# Fitting a minibinder to a Microscilla SiaC family protein

The binder covered a largely helical surface of its target, a SiaC family regulatory phosphoprotein domain-containing protein from Microscilla, where aromatic side chains lay among mostly acidic neighbors. All structures and binding effects described here were computed from modelled interfaces, not measured.

Target sequence: MWMKYYTKQQIVMQNRFFMQEGEHTPCIDFNLETMTFRIEGSSFVEFPSVIYSKAINWLEAFLKSPPISSLQLTLKLSYFNTKFRYVLFDIFTVLSQKQVKAIINWYITPDITDSKEDGEFFHECFPELEFHFIESHATR

Starting binder: MREREKELEERDDEDLVEEALILALKGGYSPAQAAAALFRALRRETNDIELEREFFGVIFEALEEFRGERKGEERFER

Folding the sequences together gives this model.
């Protein structure tokens, strides 16, 4: 398990979960060495449990004995379907268990009309999590 | 089966949530605030994470449909 392995789109190690952005899936990078935790892109996969369960399981295992006291999760999401809403719900549920202080950096996507409102909805569903809403100047 | 009971049994959960969202808008709440408040209220009545997850899904879907209807109405009227 300590040995590095990777598939076409994934790298899974003790200190990192990485999933390369695919045709219908975002990039996911939970990286302790760089202190970077991010999900970026779009998701419209019909059966997300097969793909996203590894990322959620990694995060759950990481949070059982976290070597850090706080974590910033960056979310730069474009389009996502109903199925992915459950993925976000599960991630926020795991983070709300107070094993670390979790901060959600929710990037507002200019081309997505409801981007801010979606983030506000999740924040109000999980008021125990700290949300920072950031205008996406990175598109420049 | 009585008409009223039959109507309640045939109503979509999303339709019920949408009705609640319309009432909240009349009260001055944004759709997202209203939807989240509804979720938190339902969450208080259960200790079952899987049921909370299901509530979340229904409420979010209703919010999306509510947004789509409003956008369509505005575009059609113009």
């Amino acid at each position: 398990m300590w040995m590095k392995y990777y598939t076409k789109q994934q790298i899974v190690m003790q200190n990192r979960f990485f999933m390369q952005e695919g045709e219908h899936t975002p990039c996911i990078d939970f990286n302790l060495e760089t202190m970077t935790f991010r999900i970026e892109g779009s998701s419209f996969v019909e059966f997300p449990s097969v793909i996203y369960s590894k990322a959620i399981n990694w995060l759950e295992a990481f949070l059982k004995s976290p070597p850090i006291s706080s974590l910033q999760l960056t979310l730069k999401l474009s389009y996502f379907n109903t199925k992915f809403r459950y993925v976000l719900f599960d991630i926020f549920t795991v983070l709300s268990q107070k094993q670390v202080k979790a901060i959600i950096n929710w990037y507002i996507t200019p081309d997505i009309t409801d981007s801010k409102e979606d983030g506000e909805f999740f924040h109000e569903c999980f008021p125990e999590l700290e949300f920072h809403f950031i205008e996406s100047h990175a598109t420049r | 089966m009585r008409e009223r009971e039959k109507e309640l049994e045939e109503r979509d959960d999303e339709d019920l949530v949408e009705e609640a969202l319309i009432l909240a808008l009349k009260g001055g709440y944004s759709p997202a605030q209203a939807a989240a408040a509804l979720f938190r209220a339902l969450r208080r009545e259960t200790n079952d994470i899987e049921l909370e997850r299901e509530f979340f899904g229904v409420i979010f879907e209703a919010l999306e449909e509510f947004r789509g209807e409003r956008k369509g109405e505005e575009r059609f009227e113009r």

The 78-residue binder presented mainly its second and third helices to the target. Each trial altered the baseline, the best design up to that point. Below, residues numbered 80 or higher belong to the target, and all others to the binder.

## The contact faces of helices 2 and 3

With Arg53Val and Phe60Lys in helix 3, the complex was predicted to be far more loosely bound. No reliable pose emerged. Arg53 had lain against the target's Tyr86 and Phe89 and formed a salt bridge with Asp90, which valine could not do. Phe60 had touched Phe121 and Arg85, whose charge might repel lysine. Either change could have been responsible.

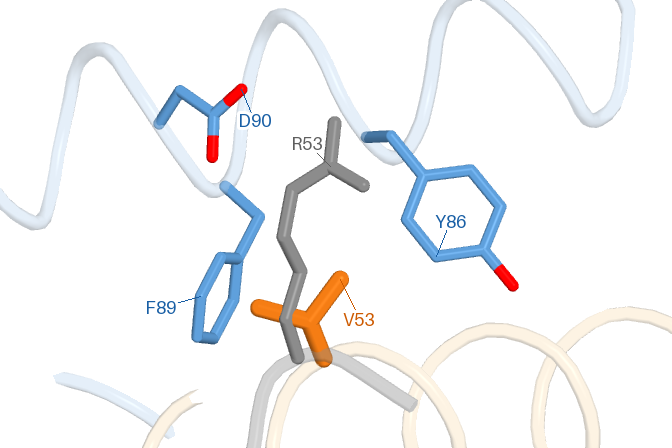
Arg53Val overlaid on the baseline pose near Tyr86, Phe89 and Asp90, with the old side chain gray, the new one orange and target residues blue. Here and below, any dashes link polar atoms that lie close in one sampled model; the text goes by what most predictions agree on, which may be fewer bonds.

What Glu52Met and Phe60Arg produced was weaker predicted binding, without a dependable pose. Glu52 had only grazed the target's Phe89, so suspicion fell on again replacing the ring at 60 with a positive charge near Arg85.

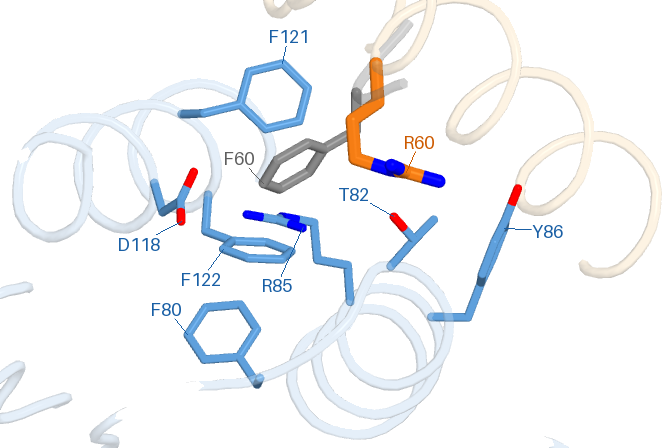
Phe60Arg near the target's Arg85, Phe121 and Phe122.

Ala36Lys and Glu54Gly were tried next, and modelled binding held steady. Lys36, in helix 2, gained a salt bridge to the target's Glu120 but gave up alanine's contact with Phe121, while Arg40 and Arg43 lost links to the target. Gains and losses may have cancelled. Position 54 made no lasting contact either way, and neither change was kept.

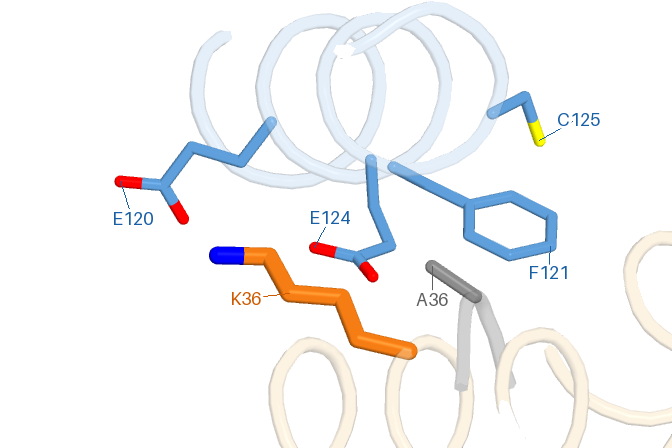
Ala36Lys beside the target's Glu120, Phe121 and Glu124.

Once Gln33Met and Phe39Leu were introduced in helix 2, the binder was predicted to hold about as tightly as before. Position 33 still only brushed the target's Glu124. The smaller Leu39 kept Cys125 but lost Phe89, a contact that was apparently dispensable. The starting design remained the baseline.

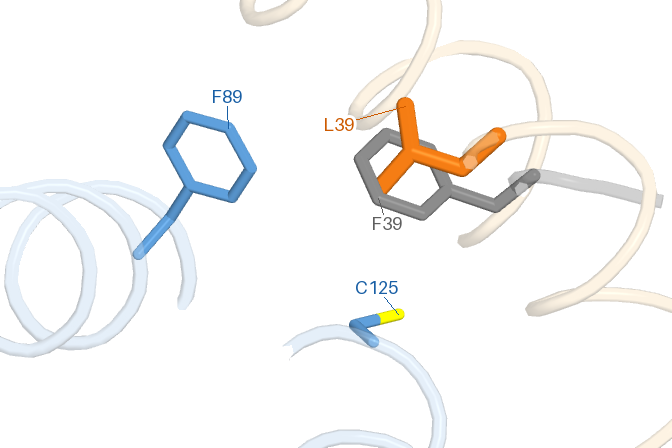
Phe39Leu with the target's Phe89 and Cys125.

## The edge near the target's Asp114 and Asp118

With Glu64Lys in helix 3, the modelled complex seemed more tightly bound. Glutamate had paired with the target's Arg85, whereas lysine bridged Asp114 and Asp118, and binder Ile49 also came to rest on Phe89. A positive charge evidently suited this acidic patch, and the variant became the baseline.

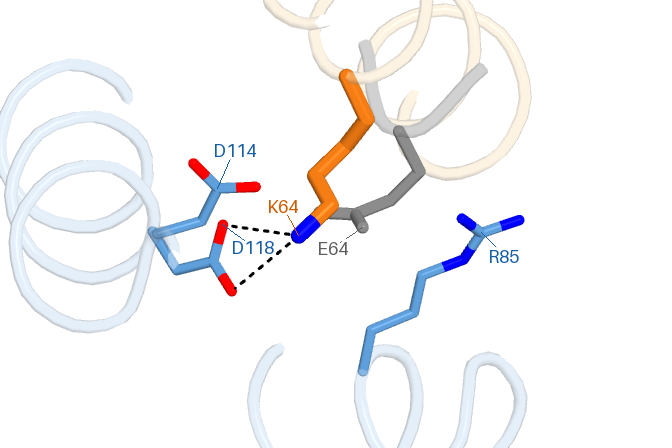
Glu64Lys among the target's Arg85, Asp114 and Asp118.

Lys64Phe and Lys71Ile yielded weaker predicted binding. Phe64 found no stable partner, and Ile71, in helix 4, merely skimmed the target's Thr113 and Asp114. Both lysines had formed salt bridges here, so the loss of charge pairing was the likely cause, though their shares could not be separated.

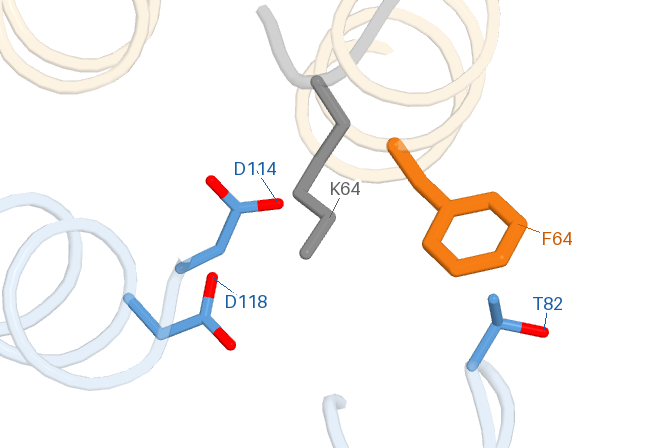
Lys64Phe near the target's Thr82, Asp114 and Asp118.

## Around the target's Phe121 and Glu124

When Ala36Tyr and Phe56Ile were tried, modelled binding dropped sharply. No trustworthy pose remained. Phe56, in helix 3, had nestled among the target's Phe89, Phe121, Phe122 and Cys125, a hydrophobic cluster that isoleucine might fill poorly. Tyrosine may also have been too bulky where Ala36 had met Glu124 and Cys125.

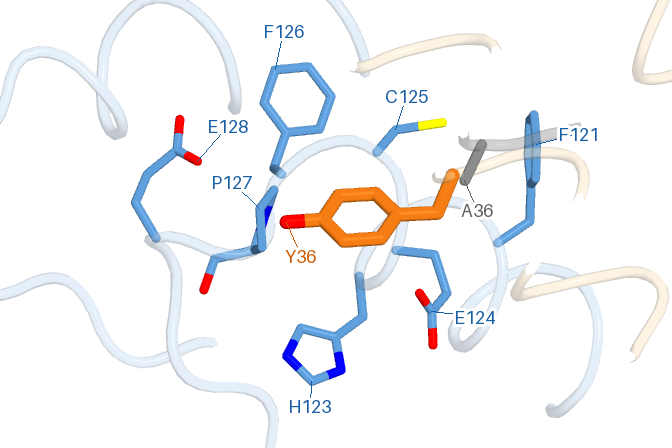
Ala36Tyr overlaid on the baseline pose near the target's Glu124 and Cys125.

Once Gln33Pro was introduced, the binder was predicted to be neither tighter nor weaker. Glutamine had made no steady contact in this baseline, proline just reached the target's Glu124, and binder Ala35 slipped off Phe121. Position 33 appeared peripheral, and the change was set aside.

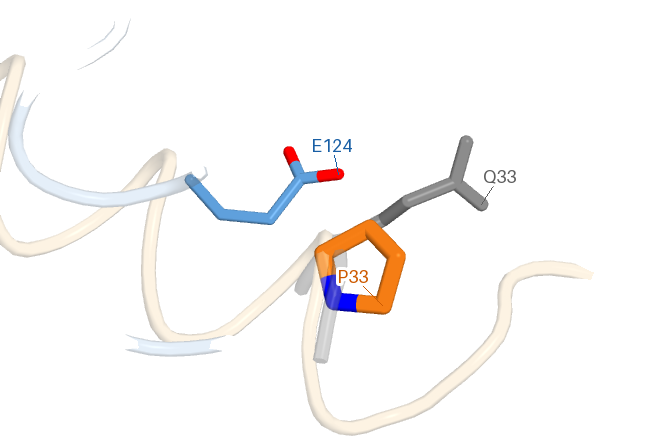
Gln33Pro beside the target's Glu124.

With Ala36Asn and Phe56Glu, the complex was computed to be much more loosely bound. Its pose was unresolved. Glutamate would put a charge into the target's hydrophobic cluster, where shedding water is costly, although asparagine in place of the compact Ala36 may have contributed.

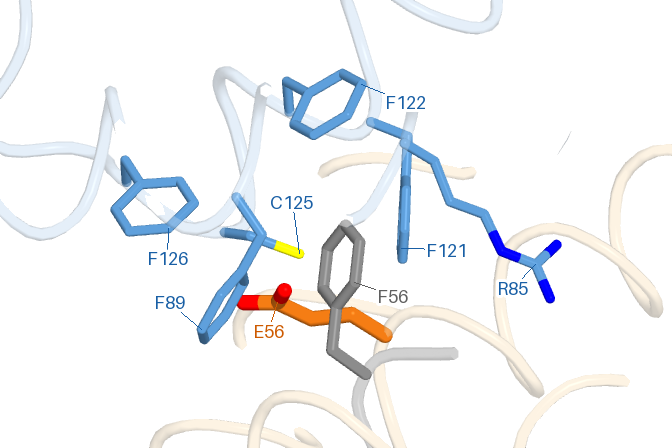
Phe56Glu overlaid on the baseline pose among the target's Phe89, Phe121, Phe122 and Cys125.

What Ala32Arg and Phe60Tyr produced was tighter predicted binding. Ala32, in helix 2, had scarcely reached the target's Phe121; arginine lay against that ring and formed salt bridges with Glu117, Glu120 and Glu124. Tyr60 preserved the contacts with Arg85, Phe121 and Phe122. Arginine's fit to the acidic rim offered the more obvious explanation, but neither change was tested alone. Both entered the baseline.

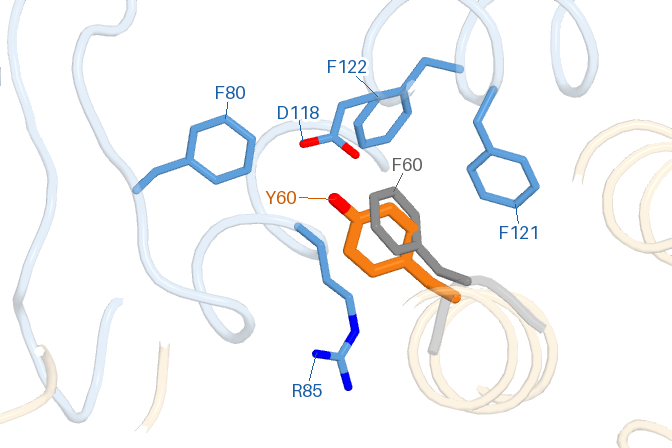
Phe60Tyr near the target's Arg85, Asp118, Phe121 and Phe122.

## The target's Tyr86 flank and the loop after Cys125

Gly57Phe was tried in helix 3, and binding held steady in the model. Glycine had hardly met the target's Arg85 and Tyr86, whereas the ring settled against Thr82 and Tyr86. Binder Ile59 meanwhile lost Phe121. The added contact brought no net benefit, and glycine stayed.

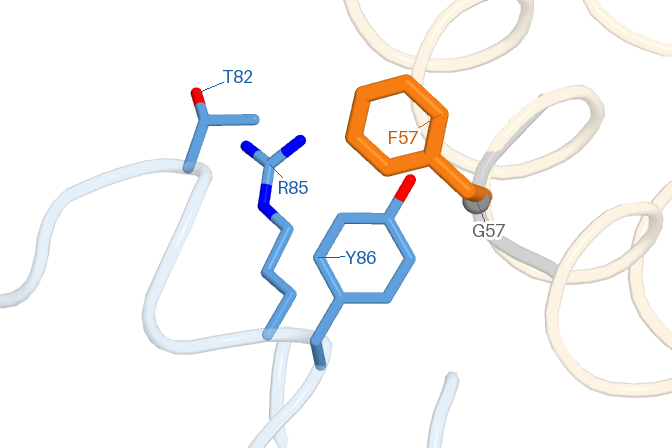
Gly57Phe near the target's Thr82, Arg85 and Tyr86.

Once Arg43Asn was introduced in helix 2, the binder became far weaker by prediction. It no longer took a convincing pose. Arginine had hydrogen-bonded to the backbone of the target's Cys125, leaned on Phe126 and paired with Glu128. Short, neutral asparagine presumably lacked the reach and charge to hold this loop.

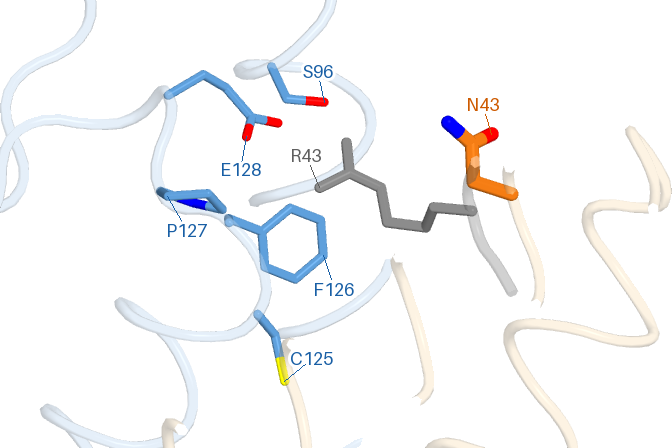
Arg43Asn overlaid on the baseline pose near the target's Cys125, Phe126 and Glu128.

With Gln33Pro and Arg53Lys, the modelled complex seemed more tightly bound. Pro33 barely met the target's Glu124, like the glutamine before it. Lys53 retained arginine's packing on Tyr86 and Phe89 and its salt bridge to Asp90. Proline's earlier neutrality hinted at lysine, but the baseline had since changed, and the contacts did not explain the gain. Both were carried forward.

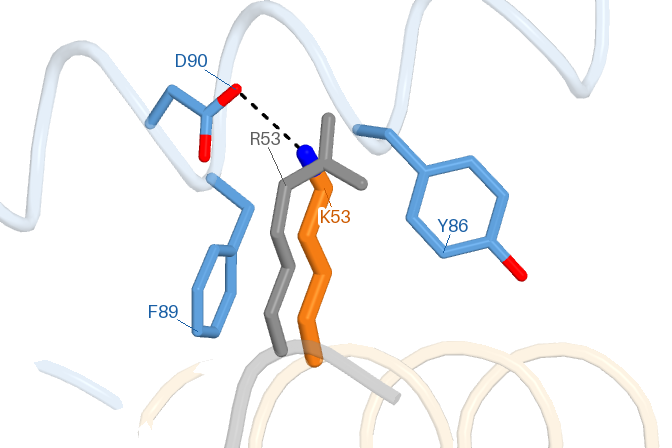
Arg53Lys with the target's Tyr86, Phe89 and Asp90.

## Helix 3 along the target's aromatic cluster

Phe56Ile and Tyr60Phe resulted in much weaker predicted binding. Ile56 still reached the target's Phe89 and Phe121 but lost Phe122 and Cys125. Phe60 lacked the hydroxyl with which Tyr60 now hydrogen-bonded to Asp118. Binder Arg32 also lost its bridge to Glu124, and Arg67 approached the like-charged Arg85. Since Phe60 had served in earlier baselines, poor filling at 56 was the likelier culprit.

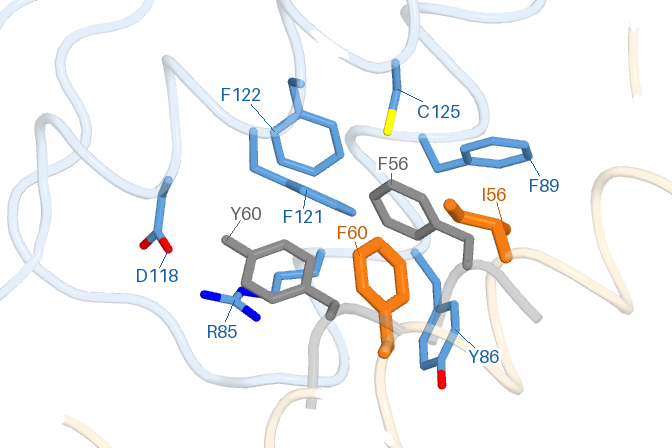
Phe56Ile and Tyr60Phe near the target's Phe89, Asp118, Phe121, Phe122 and Cys125.

When Pro33Gln and Phe56Ala were tried, computed binding fell steeply. The pose became uncertain. Glutamine had been tolerated at 33, which pointed toward position 56, where a methyl group could hardly span the target's Phe89, Phe121, Phe122 and Cys125.

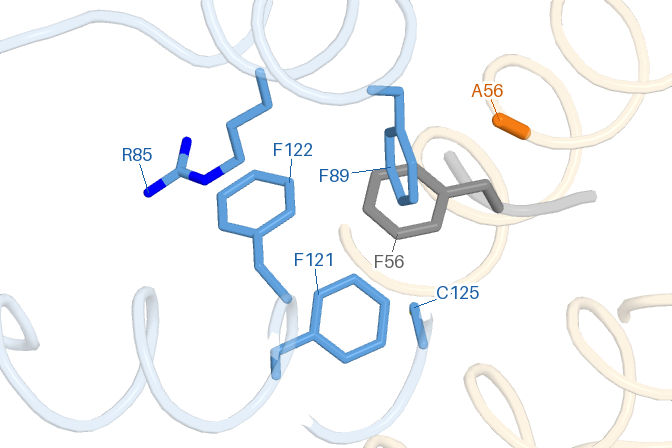
Phe56Ala among the target's Phe89, Phe121, Phe122 and Cys125.

Once Phe56Arg and Tyr60Ser were introduced, the design became a far weaker binder in the model. No credible pose was found. Both rings that had rested on the target's Phe121 and Phe122 were gone, and a charged side chain and a small polar one were probably poor substitutes.

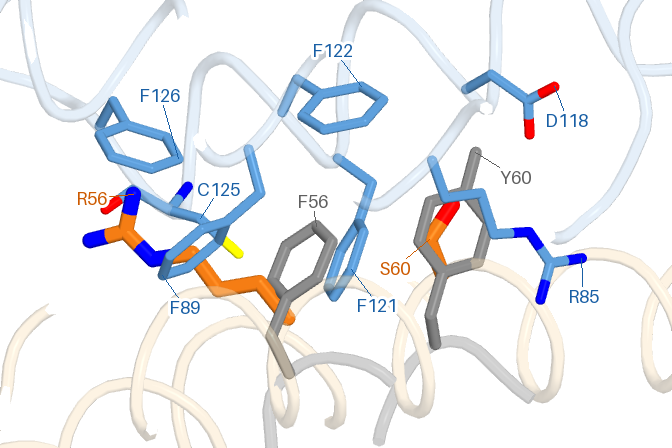
Phe56Arg and Tyr60Ser overlaid on the baseline pose near the target's Arg85, Phe121 and Phe122.

With Ala20Leu and Glu52Gln, the complex was predicted to be more tightly bound. Position 20, in helix 1, had no steady target contact before or after, position 52 still only grazed the target's Phe89, and binder Ile49 lost its contact with that ring. The contacts left the improvement unexplained, though leucine might have steadied the binder's own fold. The pair joined the baseline.

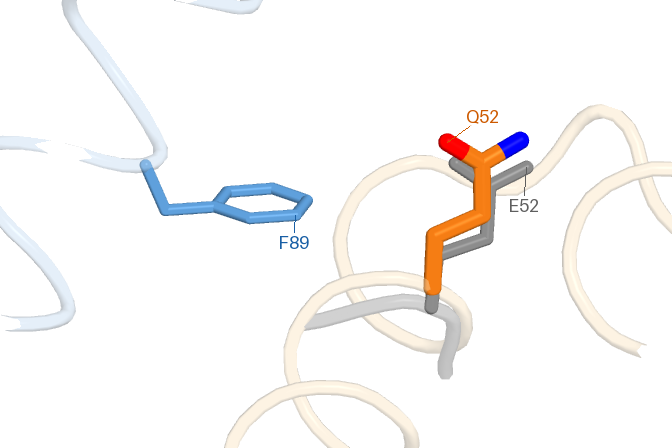
Glu52Gln beside the target's Phe89.

What Phe56Leu and Tyr60Asn produced was much weaker modelled binding. Leucine, like isoleucine, kept the target's Phe89 and Phe121 but missed Phe122 and Cys125. Asn60 made only glancing contacts and lost the hydrogen bond to Asp118, while binder Arg32 parted from Glu120 and Phe121. Hydrophobicity alone seemed insufficient at 56, although the change at 60 confounded that reading.

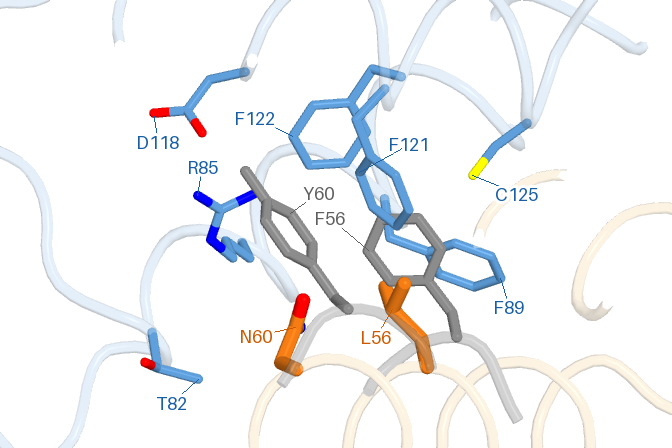
Phe56Leu and Tyr60Asn near the target's Arg85, Phe89, Phe121, Phe122 and Cys125.

## The complex as a whole

The best design carried Ala20Leu, Ala32Arg, Gln33Pro, Glu52Gln, Arg53Lys, Phe60Tyr and Glu64Lys. It was predicted to bind far better than the starting design, with a confidently modelled interface.

Final binder: MREREKELEERDDEDLVEELLILALKGGYSPRPAAAALFRALRRETNDIELQKEFFGVIYEALKEFRGERKGEERFER

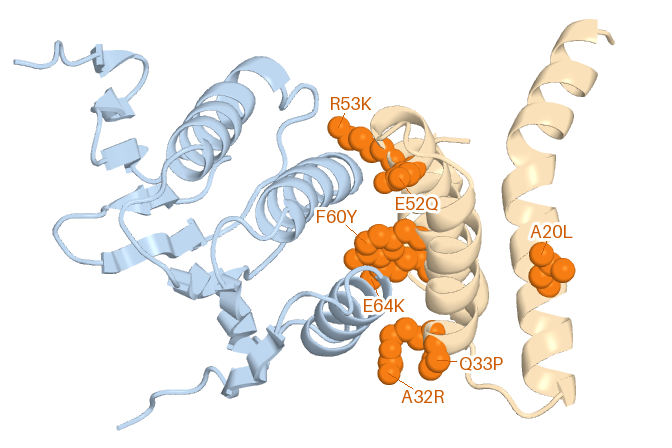
The final complex, with the target pale blue, the binder pale orange and side chains that differ from the start as orange spheres.

## What the target asks of a binder

The predictions favored an aromatic center: phenylalanine at binder position 56, against the target's Phe89, Phe121, Phe122 and Cys125, and a ring at 60, where tyrosine could also hydrogen-bond to Asp118. Every variant that replaced Phe56 or removed the ring at 60 fared worse, although each carried a second change.

Around that center, the predictions favored long, positive side chains facing the target's acids. Single changes supported Arg43 at the loop bearing Glu128, and Lys64 at Asp114 and Asp118. The best design also placed Arg32 among Glu117, Glu120 and Glu124, Lys53 at Asp90, and Arg67 at Asp114 and Glu117. Positions 33, 39, 54 and 57 tolerated the changes tried, and extra contact at 36 or 57 did not improve predicted binding. The models argued against small, aliphatic or charged replacements for the central rings, and against stripping positive charge from the side chains that met the acidic rim.